Researcher: The target is a DUF4279 domain-containing protein from an Alphaproteobacteria bacterium.

Target sequence: MATSATKTEAKAGRKAFVTLRFAGDELDPNDISAILPIEPTRAHTKGEEFFPGPNAGKLRGRTGMWFLATDKLVDGDDLADHLHYVQELLYPAPSDKGRIAKLRKLLDRTHAAAHVTCFWRGDPGETAPQIPAQFKSAIKPLTADIETDFVAGS

Starting minibinder: MEREFSESIKKAFQILYKLAEKHNFSDDQVSYIKDLEKAILSAKDPTEFEEFKMEFFELFLDIMEEIEKR

Here is the predicted structure of the unmutated complex.
Amino acid sequence: MATSATKTEAKAGRKAFVTLRFAGDELDPNDISAILPIEPTRAHTKGEEFFPGPNAGKLRGRTGMWFLATDKLVDGDDLADHLHYVQELLYPAPSDKGRIAKLRKLLDRTHAAAHVTCFWRGDPGETAPQIPAQFKSAIKPLTADIETDFVAGS
Amino acid sequence: MEREFSESIKKAFQILYKLAEKHNFSDDQVSYIKDLEKAILSAKDPTEFEEFKMEFFELFLDIMEEIEKR
């Protein structure tokens, strides 16, 4: 009973999330936070010290970075919900391009770049999702650089 | 996937250590490479890995720049 439940939980691996990353040597992540009203998962300036883990010494940020992952912000393992969250963060109303325009201007001014990663792990035999063209169009002003990491469950 | 991922990362860092030795990097520089390797290999879920993947990329670029100075 307990062994079966524990083994099932260890093998249960449906997961989905999206990451949004802005990075550049001249980027002050507080400028991103002034535009996007959300606490980033991680942020630092170039040269800022941080502790990456219990056995690591201090590291310094190699570049300025603002990083957001949706895995603790969006419930569930449906990639579409995570994509929707990011799109609503960037477009609080469908016609409201204010945040996107400010972000584009900031990235140009600081020579920073944006990057999106989509992670999905499904059940065995499940077909991987496709990234909606609507999402690709929505982020195109910032980046065409969408990385996908899609795995079937075992 | 977990084993294949760890082996690829270890091979990438082995290359960085050989470059650091060949070009006489300081103990502090080598320690920095070791700390990042530990962080990446200690990542327990895909979210932590995505966090550190770009730091590795930037470290590699920094190493190549340092080599060009020498």

Modeller: Every structure and binding effect here is predicted by computation, not measured.

Researcher: The first round changes binder Met54 to Phe, in helix 3. What does the methionine touch?

Modeller: That is unclear, since the starting design has no reliable placement on the target. The mutant scores about the same and is equally unsettled, so Met54 stays.

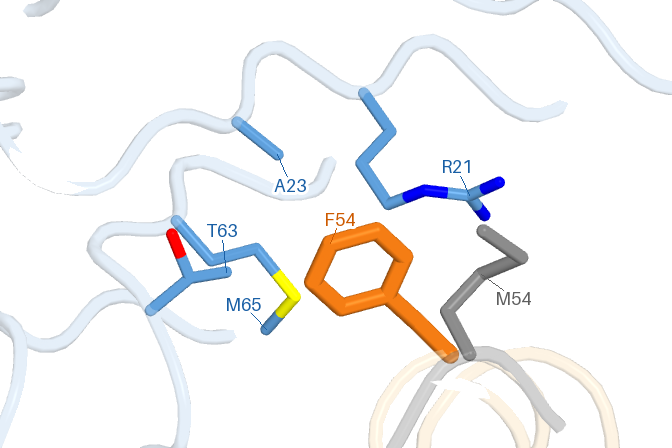
Binder Met54 to Phe near target Arg21, Ala23, Thr63 and Met65, with the old side chain gray, the new orange and target residues blue. In every panel, a dashed line is a polar contact in that particular model; some don't hold up in repeat predictions, and the text doesn't count them.

Researcher: What about Tyr32 to Asp, in helix 2, where the tyrosine likewise has no dependable contacts?

Modeller: It scores far above the start and becomes the best design so far. Asp32 forms salt bridges with target Arg60 and Arg62. A carboxylate between these positive side chains probably anchors the binder.

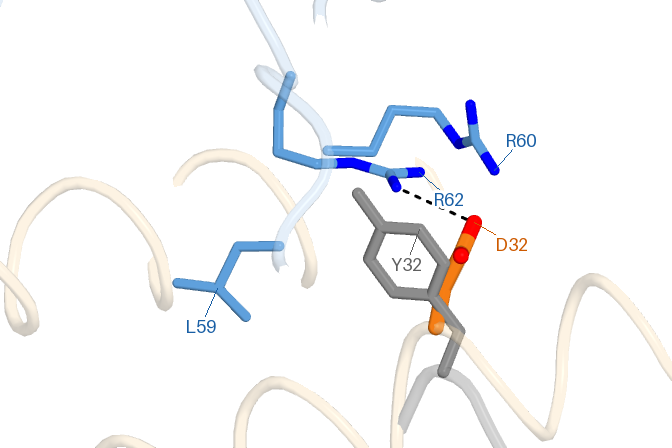
Tyr32 to Asp, with target Leu59, Arg60 and Arg62.

Researcher: Next come Asp32 to Glu and Glu50 to Asp. In helix 3, Glu50 rests against target Phe17 and Thr117, hydrogen-bonding to the latter, near the acidic Glu147 and Asp149.

Modeller: The pair is computed to be strongly unfavorable and is dropped. Glu32 bridges only to target Arg62. Asp50 gains bonds to target Thr19 and Arg21 but leaves Phe17, and binder Pro46 loses target Lys15. Both charges are preserved, so side-chain length seems to matter at one site or both.

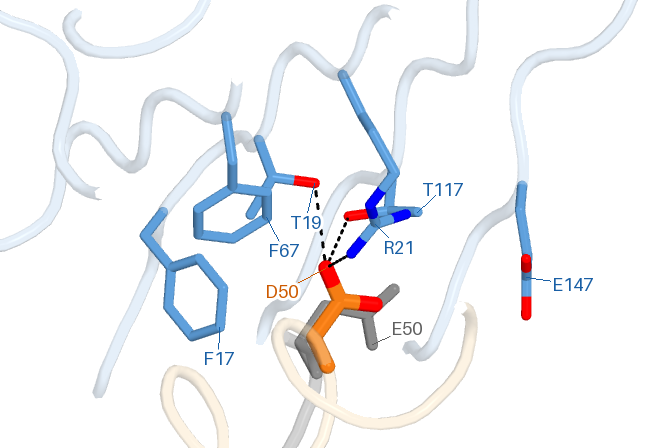
Glu50 to Asp, with target Phe17, Thr19, Arg21, Phe67, Thr117 and Glu147.

Researcher: And Met1 to His with Thr47 to Phe? Met1 has no lasting contact, while Thr47 touches and hydrogen-bonds to target Asp71.

Modeller: That design is inferior by the score. His1 stays free. Phe47 reaches target Phe17, Thr41, Phe67, Ala69 and Asp71 but cannot make the hydrogen bond, and binder Glu55 loses its bond to target His44. The extra packing may not repay those polar losses.

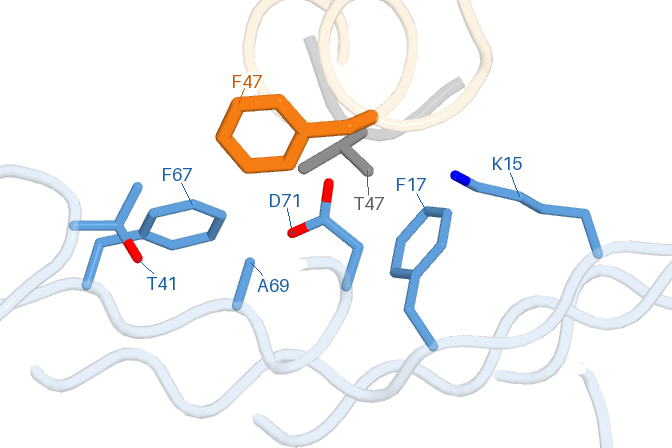
Thr47 to Phe, with target Lys15, Phe17, Thr41, Phe67, Ala69 and Asp71.

Researcher: Suppose Asp32 to Ser comes with Glu51 to Thr. Besides Asp32's bridges, that involves Glu51's salt bridge to target Arg42 and its packing against Arg42 and Phe67.

Modeller: Together they are expected to reduce affinity. Ser32 only hydrogen-bonds to target Arg62. Thr51 keeps Phe67 and makes a backbone hydrogen bond with target Arg21, but loses Arg42. Removing charges that face arginines is the likely cost, though neither mutation is isolated.

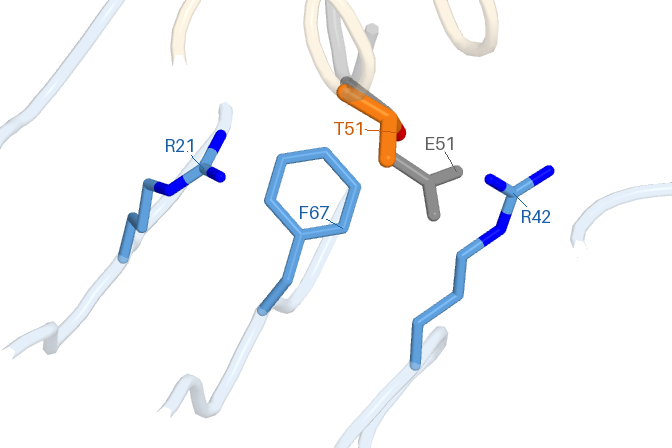
Glu51 to Thr, with target Arg21, Arg42 and Phe67.

Researcher: How does Asp32 to Asn fare with Asp45 to Tyr? The first gives up the arginine-bridging acid, the second a loop acid near target Asp71.

Modeller: They score far below the best design so far, and the binder no longer has a credible placement. Asparagine has aspartate's shape without its charge, which suggests the charge holds the complex together, although Tyr45 could share the blame.

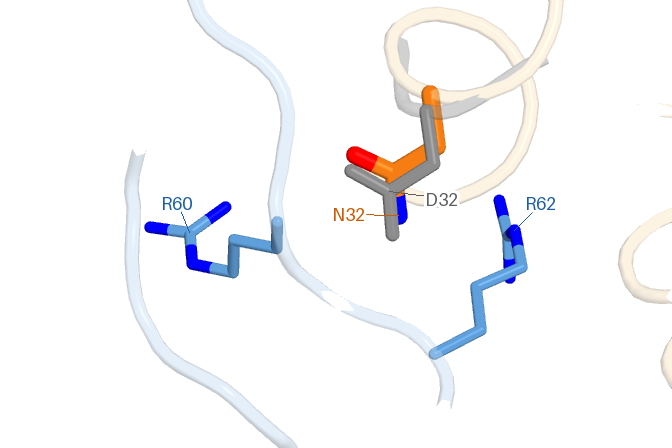
Asp32 to Asn, with target Arg60 and Arg62.

Researcher: What happens with Met1 to Tyr alone, at the binder's unengaged terminus?

Modeller: It is computed to be unfavorable. Tyr1 settles against target Val151, but binder Asp32 loses target Arg60. The new contact may shift the binder away from a more useful one.

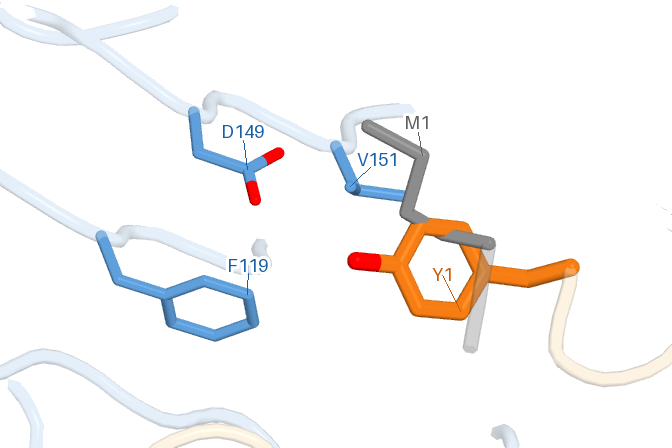
Met1 to Tyr, with target Phe119, Asp149 and Val151.

Researcher: Take Glu50 to Phe with Phe52 to Asn. Glu50 lies against target Phe17 and Thr117, and Phe52 against target Pro52 and Leu59.

Modeller: This scores below the best design so far. Phe50 on the binder contacts target Phe67 and Thr117 but not Phe17. Asn52 trades its nonpolar contacts for a hydrogen bond to target Arg42, and binder Lys53 loses its bridge to target Glu147. Despite some gains elsewhere, uncovering the Pro52 and Leu59 patch is plausibly costly.

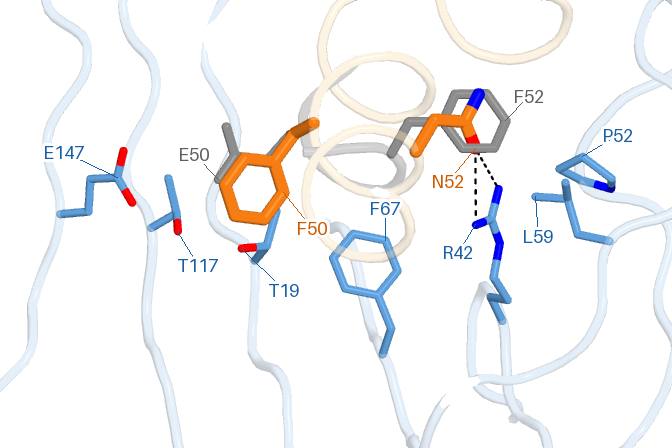
Glu50 to Phe and Phe52 to Asn, with target Thr19, Arg42, Pro52, Leu59, Phe67, Thr117 and Glu147.

Researcher: Now Ala12 to Ile, in helix 1, and Phe52 to Tyr. Ala12 has no regular target partner, and Phe52 covers that same patch.

Modeller: The combination is superior by the score, and both mutations carry forward. Ile12 stays off the target, while Tyr52 retains target Pro52 and Leu59. Binder Asp45 no longer sits close to target Asp71, perhaps easing repulsion, but the contacts do not show which mutation helps.

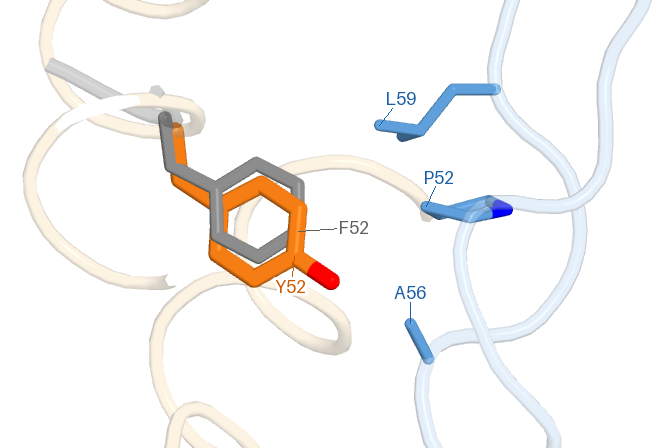
Phe52 to Tyr, with target Pro52, Ala56 and Leu59.

Researcher: On that background, what of Met54 to Phe with Phe57 to Lys? Met54 now leans on target Arg21, while Phe57 makes no persistent contact.

Modeller: They are expected to enhance affinity, giving a new best design so far. Phe54 spreads across target Arg21, Ala23, Thr63 and Met65, although binder Glu58 loses its bridge to Arg21. Lys57 stays clear of the target. The ring plausibly fills this surface better, which may not have counted in round one without a settled complex, but Lys57 could also contribute.

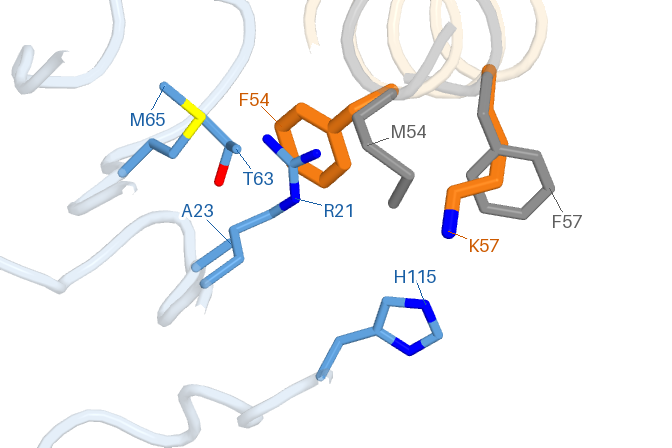
Met54 to Phe and Phe57 to Lys, with target Arg21, Ala23, Thr63, Met65 and His115.

Researcher: Does Phe60 to Tyr matter? This helix 3 residue has no stable contact with the target.

Modeller: The score is essentially unchanged, so Phe60 stays. Tyr60 finds no partner either, presumably leaving its hydroxyl nothing to add.

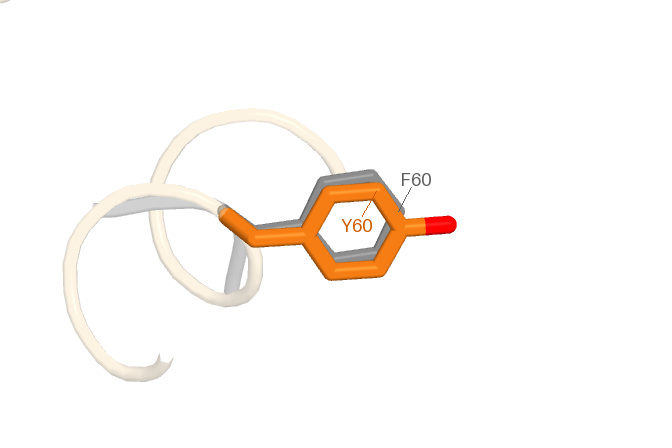
Phe60 to Tyr, with no target residue near enough to draw.

Researcher: And that same Phe60 to Tyr with Glu50 to Ile? Glu50 currently touches target Phe17 and Thr117, with a backbone hydrogen bond to Arg21.

Modeller: It scores level with the best design so far and is not kept. Tyr60 remains unengaged, and Ile50 packs against target Phe17 and Phe67. Binder Glu58 regains target Arg21, while Phe54 trades Ala23, Thr63 and Met65 for His115. Since Tyr60 alone is neutral, position 50 apparently needs no charge.

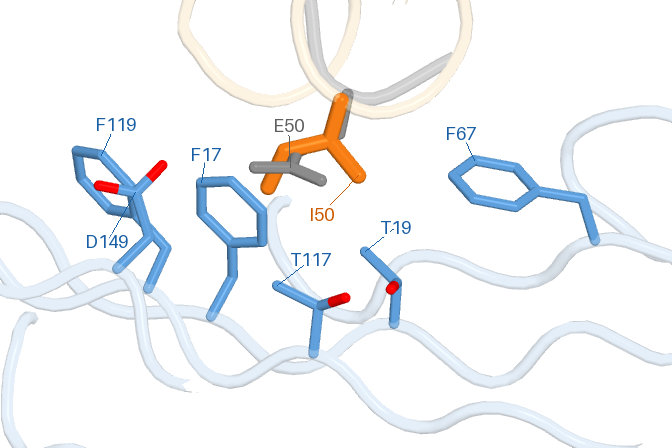
Glu50 to Ile, with target Phe17, Thr19, Phe67, Thr117, Phe119 and Asp149.

Researcher: What about Glu51 to Val by itself, replacing the acid that bridges to target Arg42 and lies against Phe67?

Modeller: Affinity is expected to fall. Val51 still touches both residues but forms no salt bridge, and binder Asp35 loses its bridge to target Lys58. A new bridge from binder Lys53 to target Asp149 does not compensate. With packing preserved, the missing charge is the likeliest cause.

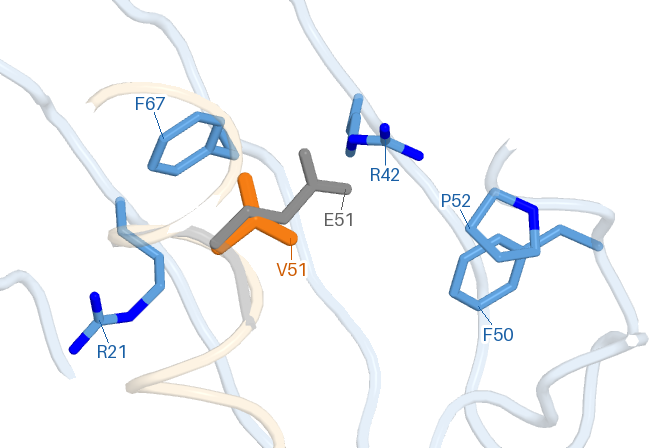
Glu51 to Val, with target Arg21, Arg42, Phe50, Pro52 and Phe67.

Researcher: Another round combines Glu51 to Val with Asp35 to Asn, in helix 2. The original acids pair with target Arg42 and Lys58, respectively.

Modeller: This too is inferior by the score. Val51 packs as before, while Asn35 touches target Gly57 and hydrogen-bonds to the Lys58 backbone. Binder Ala39 and Ser42 lose their contacts with target Ala56, Leu59 and Asn55. Val51 alone is already unfavorable, so Asn35's share is uncertain.

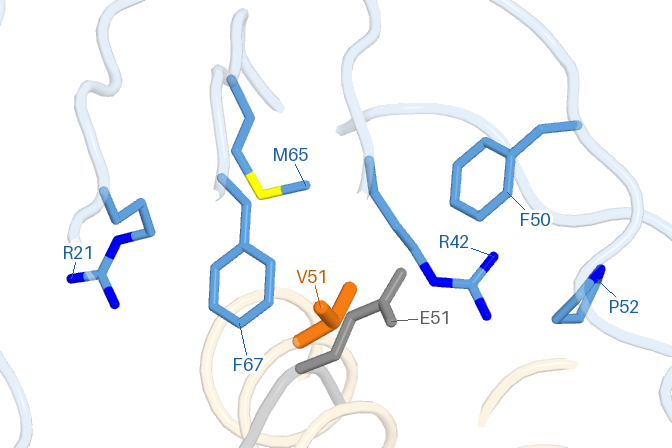
Glu51 to Val, alongside target Arg21, Arg42, Phe50, Pro52, Met65 and Phe67.

Researcher: How about Asp28 to Glu, in helix 2, where the aspartate has no consistent partner?

Modeller: It is computed to be roughly neutral, and Asp28 stays. The longer Glu28 reaches target Arg60, packing against it and forming a salt bridge. That arginine already pairs with binder Asp32, so another acid may add little.

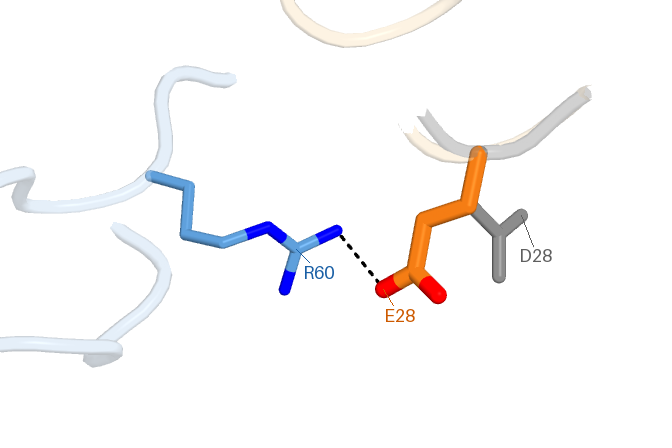
Asp28 to Glu, with target Arg60.

Researcher: Consider Leu36 to Trp with Glu50 to Asn. Leu36 meets target Leu59, and Glu50 still sits on target Phe17 and Thr117.

Modeller: The result scores below the best design so far. Trp36 contacts target Phe50, Leu59 and Arg62 and hydrogen-bonds to the Arg60 backbone. Asn50 bonds to target Arg21 and Thr117 but leaves Phe17. Binder Asp35 loses target Lys58, and Phe54 loses Thr63 and Met65. Either the bulky indole or the shorter asparagine could be displacing these contacts.

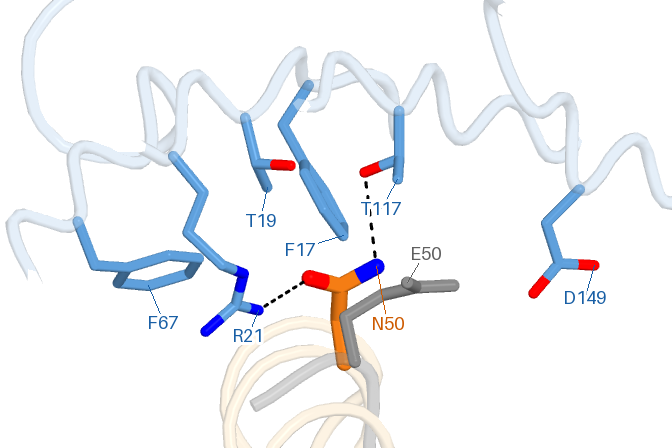
Glu50 to Asn, with target Phe17, Thr19, Arg21, Phe67, Thr117 and Asp149.

Researcher: And Ser42 to Glu with Asp62 to Ser? Ser42 sits against target Asn55, and Asp62 bridges to target Arg62.

Modeller: A large drop in affinity is expected. Glu42 only grazes target Asn55 and Ala56, Ser62 scarcely reaches Arg62, and binder Asp35 loses target Lys58. Lost charge pairing probably matters, and glutamate may also fit poorly beside that loop.

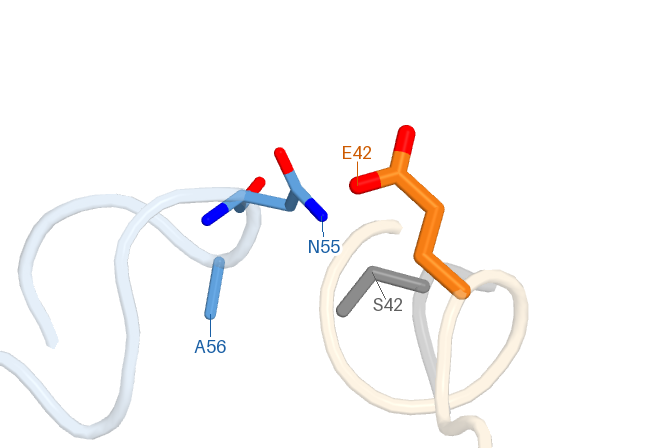
Ser42 to Glu, with target Asn55 and Ala56.

Researcher: What of Asp35 to Trp with Glu51 to Val, again replacing the partners of target Lys58 and Arg42?

Modeller: The pair is far inferior by the score. Val51 keeps its packing, and Trp35 lies against target Ala56 and Gly57. Binder Ala39 and Tyr52 lose target Leu59, and Ser42 loses Asn55. The drop exceeds that for Val51 alone, suggesting that tryptophan pushes the binder off this region.

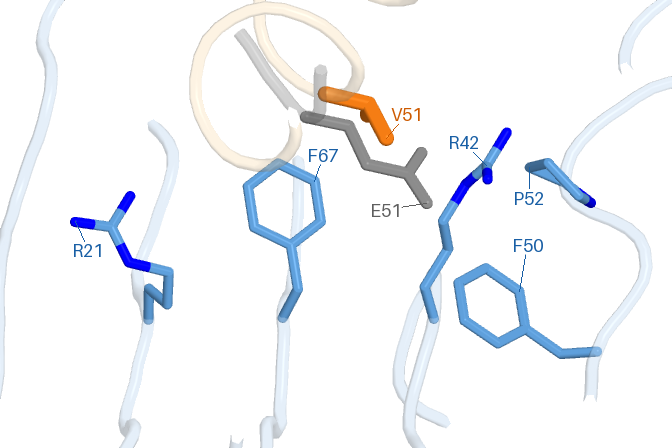
Glu51 to Val, shown with target Arg21, Arg42, Phe50, Pro52 and Phe67.

Researcher: Then Glu51 to Lys with Glu55 to Asp? Glu51 pairs with target Arg42, and Glu55 hydrogen-bonds to target His44.

Modeller: That is computed to be strongly unfavorable. Lys51 retains only target Phe67, Asp55 switches from His44 to a salt bridge with Arg42, and binder Pro46 loses target Phe17. Reversing the charge beside Arg42 is a likely cause, though the shorter Asp55 may contribute.

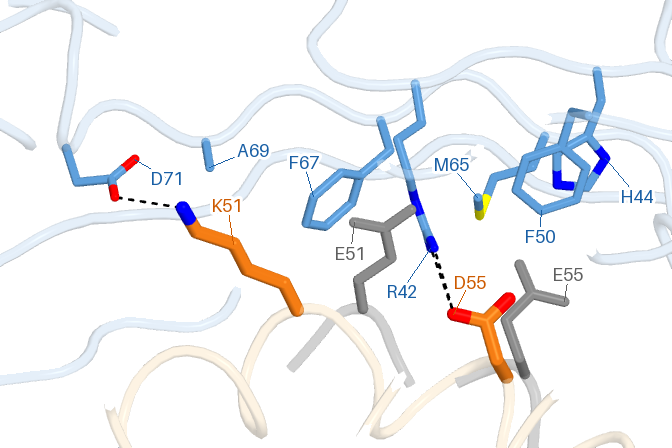
Glu51 to Lys and Glu55 to Asp, with target Arg42, His44, Phe50, Met65, Phe67, Ala69 and Asp71.

Researcher: Which design is best overall?

Modeller: The one from round ten, carrying Ala12 to Ile, Tyr32 to Asp, Phe52 to Tyr, Met54 to Phe and Phe57 to Lys. It scores far above the start, with a confidently predicted interface.

Final sequence: MEREFSESIKKIFQILYKLAEKHNFSDDQVSDIKDLEKAILSAKDPTEFEEYKFEFKELFLDIMEEIEKR

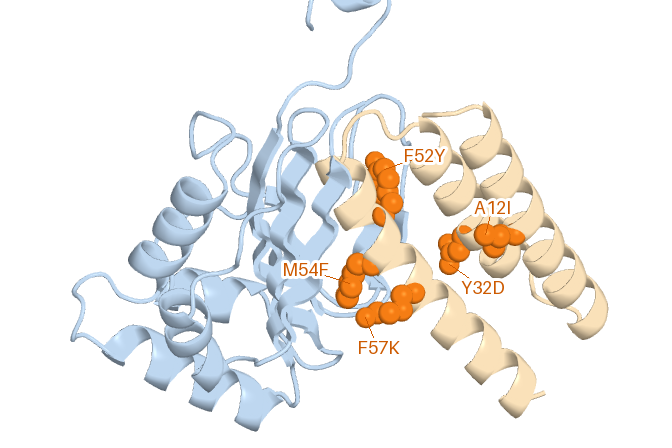
The final complex, with the target pale blue, the binder pale orange and side chains that differ from the start as orange spheres.

Researcher: What does this target want from a binder?

Modeller: The predictions favor acids on helices 2 and 3 facing its basic residues. The clearest cases are binder Asp32 against target Arg60 and Arg62, and Glu51 against Arg42. Binder Asp35 against target Lys58 and Asp62 against Arg62 have less direct support.

They also favor aromatic rings at binder position 52, over target Pro52 and Leu59, and at 54, over Arg21, Ala23, Thr63 and Met65. Position 50 appears to need a side chain that touches target Phe17, as glutamate and isoleucine do. Binder Thr47 and Glu55 supply hydrogen bonds to target Asp71 and His44, while Ala39 and Ser42 suit the loop around Asn55 and Ala56.

They disfavor neutralizing or reversing the key acids and, more tentatively, placing bulky rings at binder positions 35, 36 or 47. New contacts that displace established ones tend not to pay.